# Mutating a minibinder against a hydrogenase expression/formation protein

The binder covers a patchwork of loops and helices on a hydrogenase expression/formation protein from Alphaproteobacteria. Leucines, prolines and an isoleucine make one part of this surface hydrophobic, while acidic side chains and a tryptophan lie alongside.

Target sequence: MSVLELPLVQGLTTRHGMPVLHTLEQAQAGYVLLLLPSHARIHLETPDLAAILPDLLQLGAAHLRGAQPISGAVADAALEAELVRNEGDLSLPALVVLENGQVKANIARMRDWDTYVSRFGALFAPSTTADGEPVV

Starting binder, 67 residues: SEEDRIFLENLLLTYEAGVDGLKQMFKREFGTSQKAKAGLVKPIFKLRRKFEKIREAYLEEMRRLRQ

Here is the predicted structure of the unmutated complex.
Amino acid sequence: MSVLELPLVQGLTTRHGMPVLHTLEQAQAGYVLLLLPSHARIHLETPDLAAILPDLLQLGAAHLRGAQPISGAVADAALEAELVRNEGDLSLPALVVLENGQVKANIARMRDWDTYVSRFGALFAPSTTADGEPVV
Amino acid sequence: SEEDRIFLENLLLTYEAGVDGLKQMFKREFGTSQKAKAGLVKPIFKLRRKFEKIREAYLEEMRRLRQ
């Protein structure tokens, strides 16, 4: 069975409209949260990441506040294998953050929510955030 | 082996159904707030831990039977 046939992954590609990417050239603009679902090996964490990817997309969108678009996607087996090699034998399943077709970051495996909040806060912070004061 | 692959695929599908059920239950009870999203992850980890133990027990038993 293909990992793309898991109901939670199919929910991403159908109900949430997230494309299956075959190359990074398909992610040319804005931010993409790319799921690497572990095509080669069965991992119980794949459903975990698929379940929360829409929530992670909302988290990213909240940080960006319209400055750049953000979308989700799922890697096919070939793109996954390429990224595993290029990202230092990346442990799967994983999330790869693409910015304008370039790998900006990766997050190996399923993490707790606070980790995603912290990582996304750092990743999506504006370079000049003088008017973005935390907590009033 | 093919037996192991079939078991592991079925285990994955059963686990996947459990995760989907937890997500739906949390959405119905708590909505889509940040607190609900944060609260879902811990039960998912607990469920996965149980299924990881089942997988380990299966693979250990199969090793024993194949000696």

The binder's first helix lies across target residues Leu6, Leu8, Ile42, Leu44 and Pro47. Its second meets the target's Glu45, Asp48, Asp55 and the stretch from Met110 to Trp113.

Every complex here is a computed model, and every binding outcome is a prediction rather than a measurement. Each trial makes one mutation in the template, meaning the best design so far.

## Trial 1: E16T

Binder Glu16, in the first helix, touches target Pro7, Leu8 and Pro47 and hydrogen-bonds to the Leu8 backbone. Basically, E16T pushes predicted binding upward. Threonine keeps the Leu8 and Pro47 contacts without the hydrogen bond, suggesting that a shorter side chain fits this spot better. E16T joins the template.

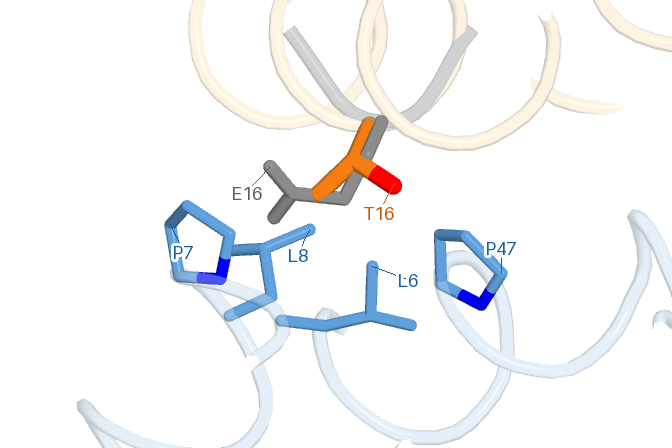
E16T, with the old side chain in gray, the new one in orange, and target Leu6, Pro7, Leu8 and Pro47 in blue. These views use one predicted model apiece and draw its polar contacts as dashes; the discussion ignores those that don't recur across predictions.

## Trial 2: K23M

Further along that helix, binder Lys23 rests against target Ala51 and hydrogen-bonds to its backbone. Incorporating K23M is predicted to reduce affinity sharply. The variant cannot be placed reliably on the target. Methionine has much of lysine's reach but no amino group, so the loss of a polar tip may be responsible. Lys23 stays.

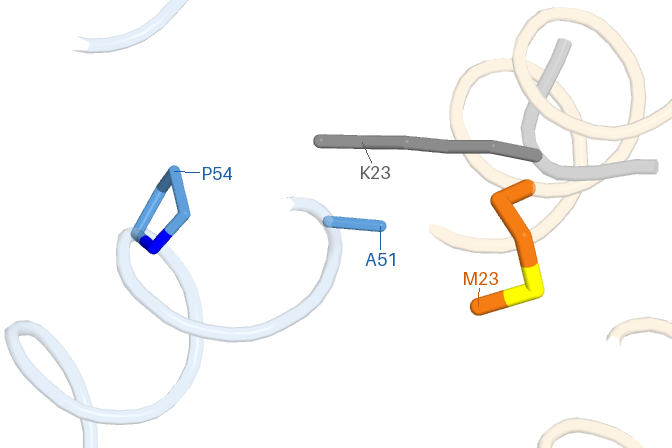
K23M with target Ala51 and Pro54.

## Trial 3: K23L

Leucine now replaces the same lysine, the partner of target Ala51. Modelled binding with K23L worsens greatly. Again there is no trustworthy arrangement to inspect, but two hydrophobic replacements faring alike suggest that the site prefers polarity. The template is unchanged.

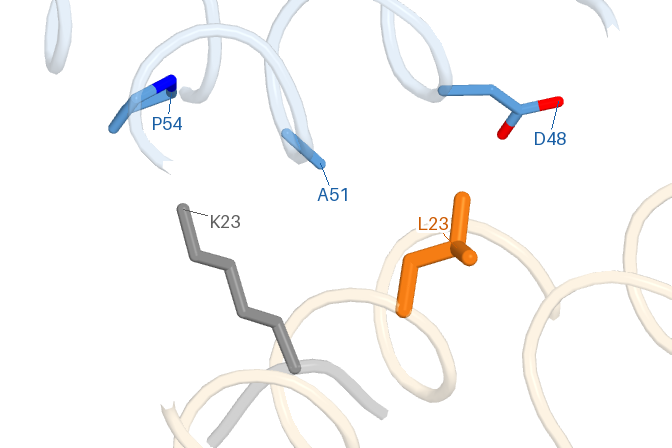
K23L with target Asp48, Ala51 and Pro54.

## Trial 4: E56D

Binder Glu56, in the second helix, makes no consistent contact with the target. What E56D does, basically, is boost predicted binding. Aspartate keeps the charge, is one carbon shorter and likewise has no regular partner, so the contacts do not explain the gain. E56D is carried forward.

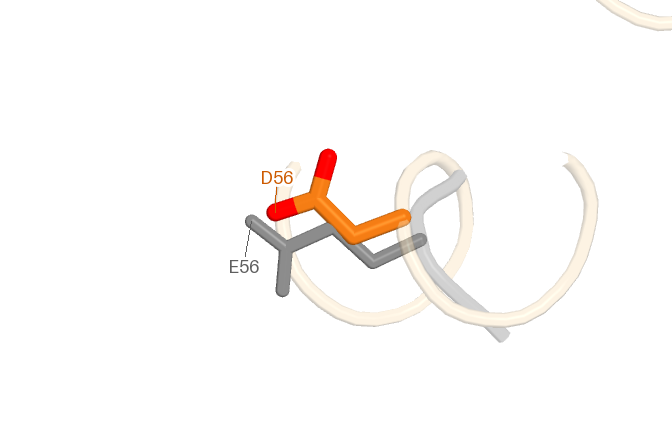
E56D, with no target residue near enough to draw.

## Trial 5: L12V

Binder Leu12, in the first helix, nestles among target Leu6, Ile42, Leu44 and Pro47. Basically, L12V pushes computed binding downward. Valine reaches the same residues, but contacts shift elsewhere: binder Val19 leaves target Pro47, binder Thr16 meets target Pro7, and binder Phe51 and Glu52 meet target Leu44. The smaller valine may fill the patch less well, and it is also less suited to helices. Leu12 stays.

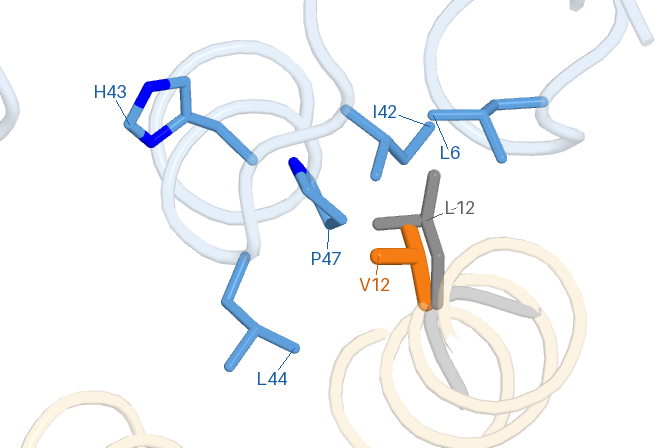
L12V with target Leu6, Ile42, Leu44 and Pro47.

## Trial 6: A38F

Binder Ala38, in the second helix, lies against target Trp113. Incorporating A38F is expected to reduce affinity by a wide margin. Phenylalanine touches Trp113 and neighboring Asp114, but binder Val41 loses Trp113, and binder Phe45 loses target Met110 and Arg111. The ring probably props the helix away from the surface, and the template keeps alanine.

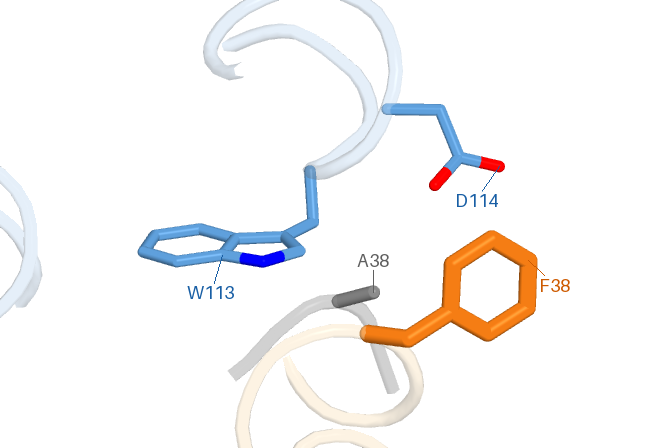
A38F with target Trp113 and Asp114.

## Trial 7: R48E

Binder Arg48, also in the second helix, leans on target Leu44 and Glu45 and forms salt bridges with Glu45 and Asp48. Predicted binding with R48E worsens drastically. No dependable complex emerges, plausibly because a negative side chain now faces two acids, turning attraction into repulsion. Arg48 stays.

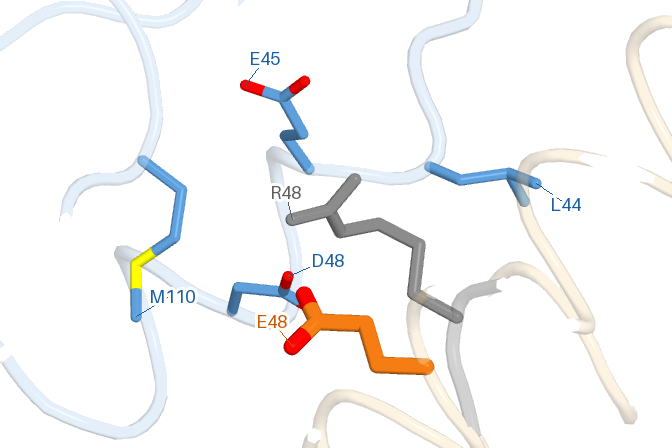
R48E laid onto the earlier design's pose, with target Leu44, Glu45, Asp48 and Met110.

## Trial 8: P43A

Binder Pro43 sits within the second helix and has no lasting target contact. What P43A does, basically, is boost modelled binding. Alanine has no such contact either, but binder Gln34 now touches and hydrogen-bonds to target Trp113, and binder Lys37 gains a salt bridge with target Asp55. Proline interrupts a helix's backbone hydrogen bonds, so replacing it probably lets this segment settle better. P43A joins E16T and E56D in the template.

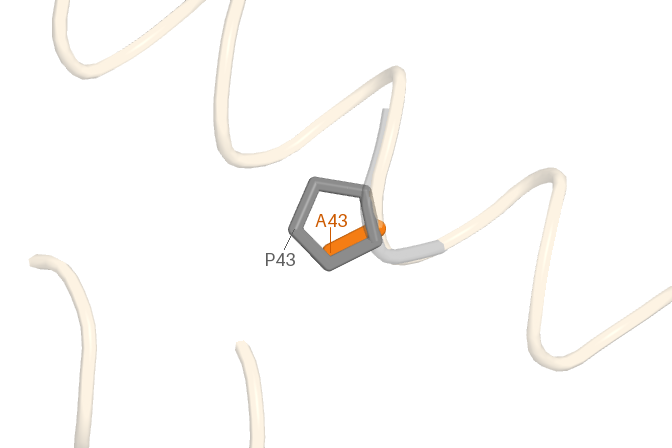
P43A, with no target residue close enough to show.

## Trial 9: R5V

Binder Arg5, early in the first helix, only grazes target Ile42. Basically, R5V moves predicted binding almost nowhere. Valine is equally marginal to the interface, which may be why losing the charge matters little. Arg5 stays.

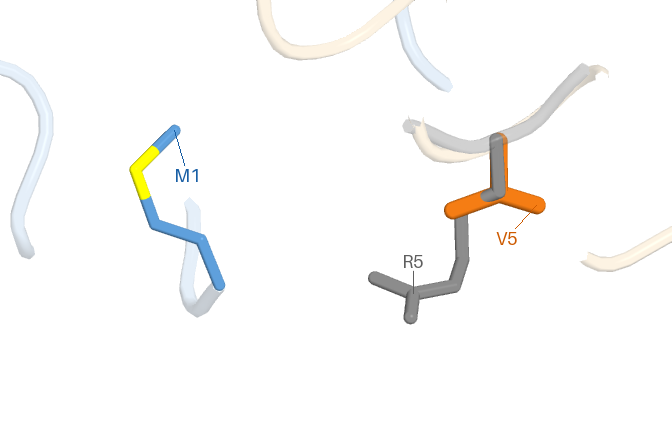
R5V with target Met1.

## Trial 10: K23R

Arginine replaces binder Lys23, which hydrogen-bonds to the backbone of target Ala51. Incorporating K23R is not expected to alter affinity appreciably. Arginine still touches Ala51, although it lacks the hydrogen bond and approaches the similarly charged target Arg15. Polar character may therefore matter more than that particular bond. The template keeps lysine.

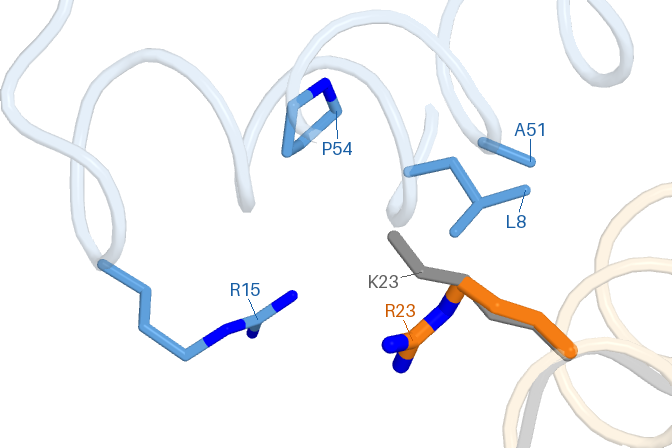
K23R with target Leu8, Arg15, Ala51 and Pro54.

## Trial 11: D20N

Binder Asp20, in the first helix, sits against target Leu8. Computed binding with D20N holds about level. The similarly shaped but neutral asparagine keeps this contact, which seems not to depend on charge. Asp20 stays.

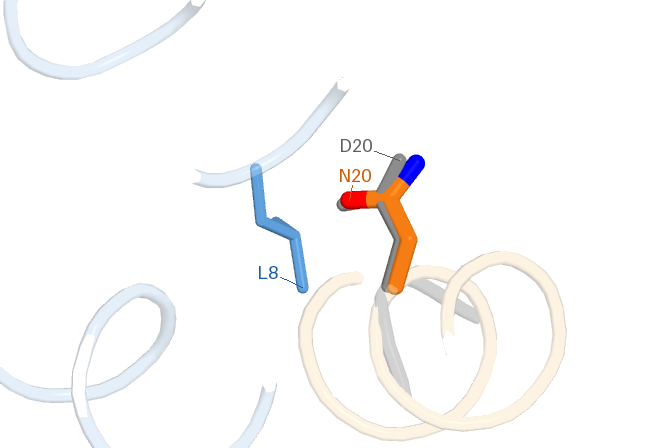
D20N with target Leu8.

## Trial 12: T16W

In the current template, binder Thr16 touches target Leu6, Leu8 and Pro47. What T16W does, basically, is reduce predicted binding severely. Tryptophan spreads across target Met1, Leu6, Ile42 and Pro47 and hydrogen-bonds to the backbones of His43 and Leu44. Meanwhile, binder Leu12 loses target Leu6 and Pro47, and binder Glu9 loses its hydrogen bond to target Met1. The bulky ring appears to make its contacts at its neighbors' expense. Thr16 stays.

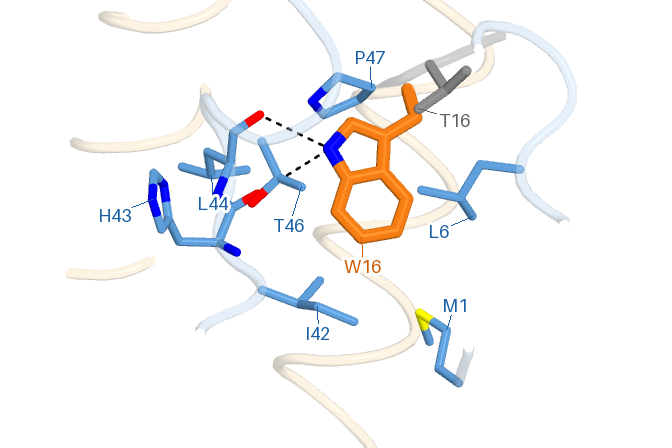
T16W with target Met1, Leu6, Ile42, His43, Leu44 and Pro47.

## Trial 13: R48K

Lysine replaces binder Arg48, the salt-bridge partner of target Glu45 and Asp48. Basically, R48K leaves modelled binding about where it is. Lysine bridges only to Glu45, and binder Glu52 no longer sits unfavorably close to that acid. Together with R48E, this suggests that positive charge is the main requirement. The template keeps arginine.

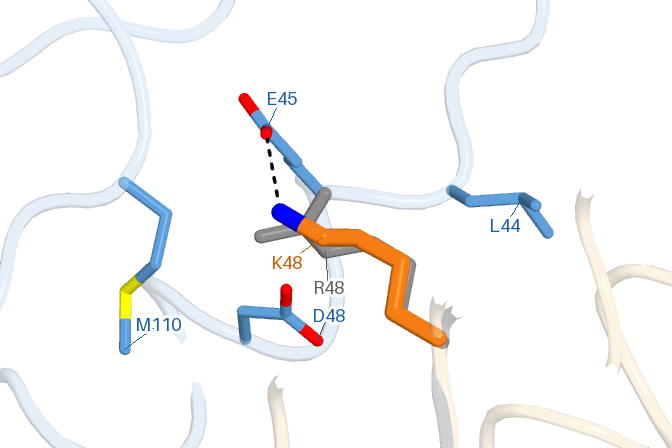
R48K with target Leu44, Glu45, Asp48 and Met110.

## Trial 14: K23H

Histidine takes the place of binder Lys23 beside target Ala51. Incorporating K23H is predicted to make little difference to affinity. Histidine gives up Ala51 and hydrogen-bonds to target Asp55 instead, consistent with a site that accepts various polar groups. Lys23 remains.

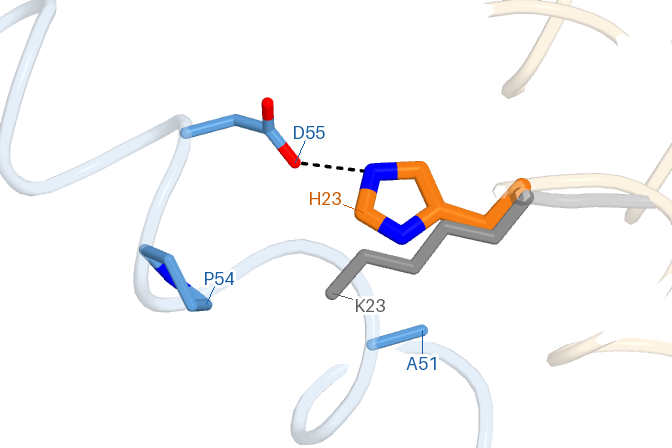
K23H with target Ala51, Pro54 and Asp55.

## Trial 15: Y15L

Binder Tyr15, in the first helix, covers target Leu44, Pro47 and Asp48 and hydrogen-bonds to Asp48. Predicted binding with Y15L worsens steeply. The binder's placement becomes uncertain. Leucine lacks both the broad ring and the hydroxyl, and either loss could be responsible. Tyr15 stays.

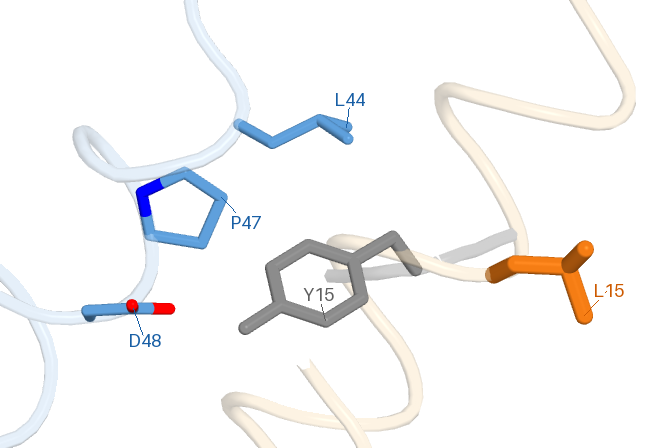
Y15L laid onto the earlier design's pose, with target Leu44, Pro47 and Asp48.

## Trial 16: L8N

The binder's own Leu8, in the first helix, just brushes target Ile42. What L8N does, basically, is leave computed binding much as it was. Asparagine makes the same glancing contact, while binder Leu11 picks up target Leu44. The position seems too peripheral for hydrophobicity to count much, and the mutation is not kept.

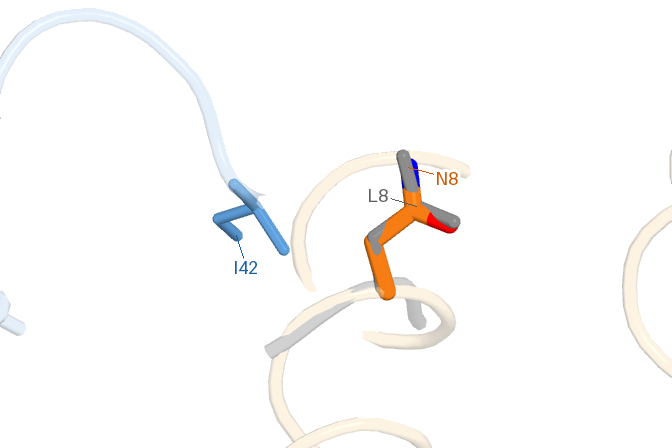
L8N with target Ile42.

## Trial 17: T16D

Aspartate replaces binder Thr16 amid target Leu6, Leu8 and Pro47. Basically, T16D pushes predicted binding in neither direction. Aspartate keeps those contacts and, like the original glutamate, touches target Pro7 and hydrogen-bonds to the Leu8 backbone. Since it roughly matches threonine, size seems more important here than charge. Thr16 remains.

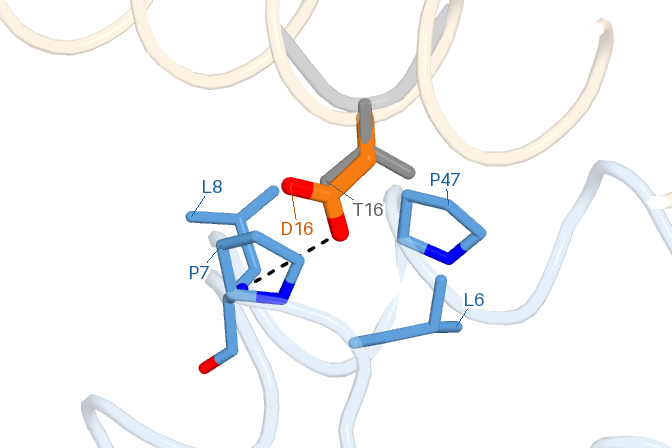
T16D with target Leu6, Pro7, Leu8 and Pro47.

## Trial 18: K37F

Binder Lys37, in the second helix, lies along target Asp55 and Trp113, with a salt bridge to Asp55 and a hydrogen bond to Gln58. Incorporating K37F is expected to reduce affinity. Phenylalanine contacts target Ile52, Asp55, Leu56 and Leu59, but lysine's polar links vanish, binder Gln34 releases target Trp113, and binder Val19 leaves target Pro47. The new hydrophobic contacts apparently cannot repay those losses. Lys37 stays.

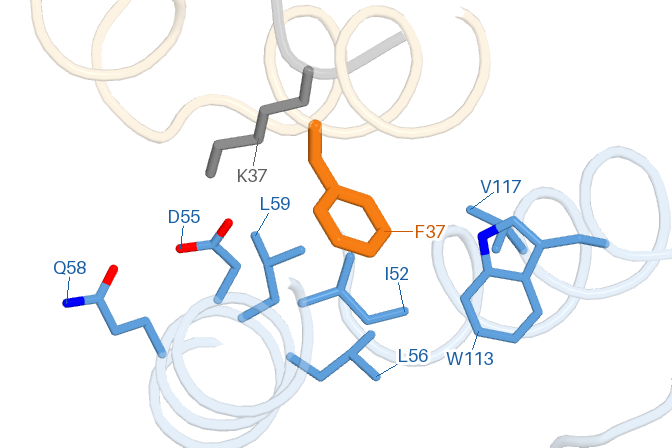
K37F with target Ile52, Asp55, Leu56, Gln58, Leu59 and Trp113.

## The resulting design: E16T, P43A and E56D

The best design carries these three mutations, and its predicted binding is far better than that of the starting binder.

Final sequence: SEEDRIFLENLLLTYTAGVDGLKQMFKREFGTSQKAKAGLVKAIFKLRRKFEKIRDAYLEEMRRLRQ

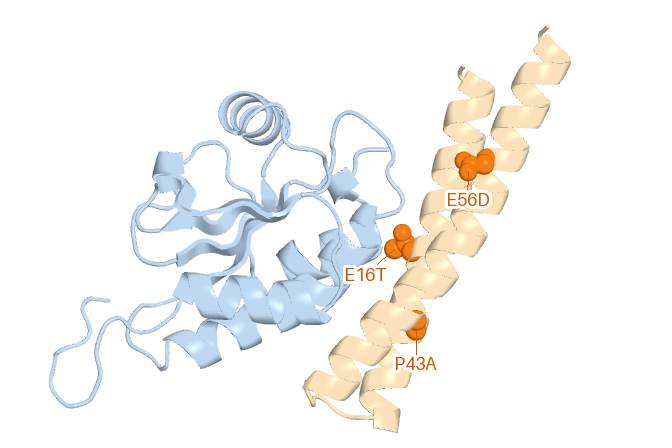
The whole final complex, with the target in pale blue, the binder in pale orange, and the side chains changed by E16T, P43A and E56D as orange spheres.

## What this target wants from a binder

On the binder's first helix, the predictions favor leucine at position 12 to fill the hydrophobic patch, and tyrosine at 15 to span target Leu44, Pro47 and Asp48. Position 16 does best with a short side chain, threonine or aspartate. Position 23, near target Ala51, favors a polar one such as lysine, arginine or histidine.

On the second helix, they favor positive charges facing the target's acids: lysine at 37 for Asp55, and arginine or lysine at 48 for Glu45. Alanine suits position 38 against target Trp113, and also 43, where it probably supports the helix. Aspartate is preferred at 56 for reasons the contacts do not reveal. Binder positions 5, 8 and 20 each tolerate the one replacement tried.

The predictions argue against bulky rings at 16 or 38, hydrophobic replacements at 23 or 37, an acid at 48, proline at 43, and trimming the binder's Leu12 or Tyr15. They favor side chains that fit their own sites while leaving their neighbors' contacts intact.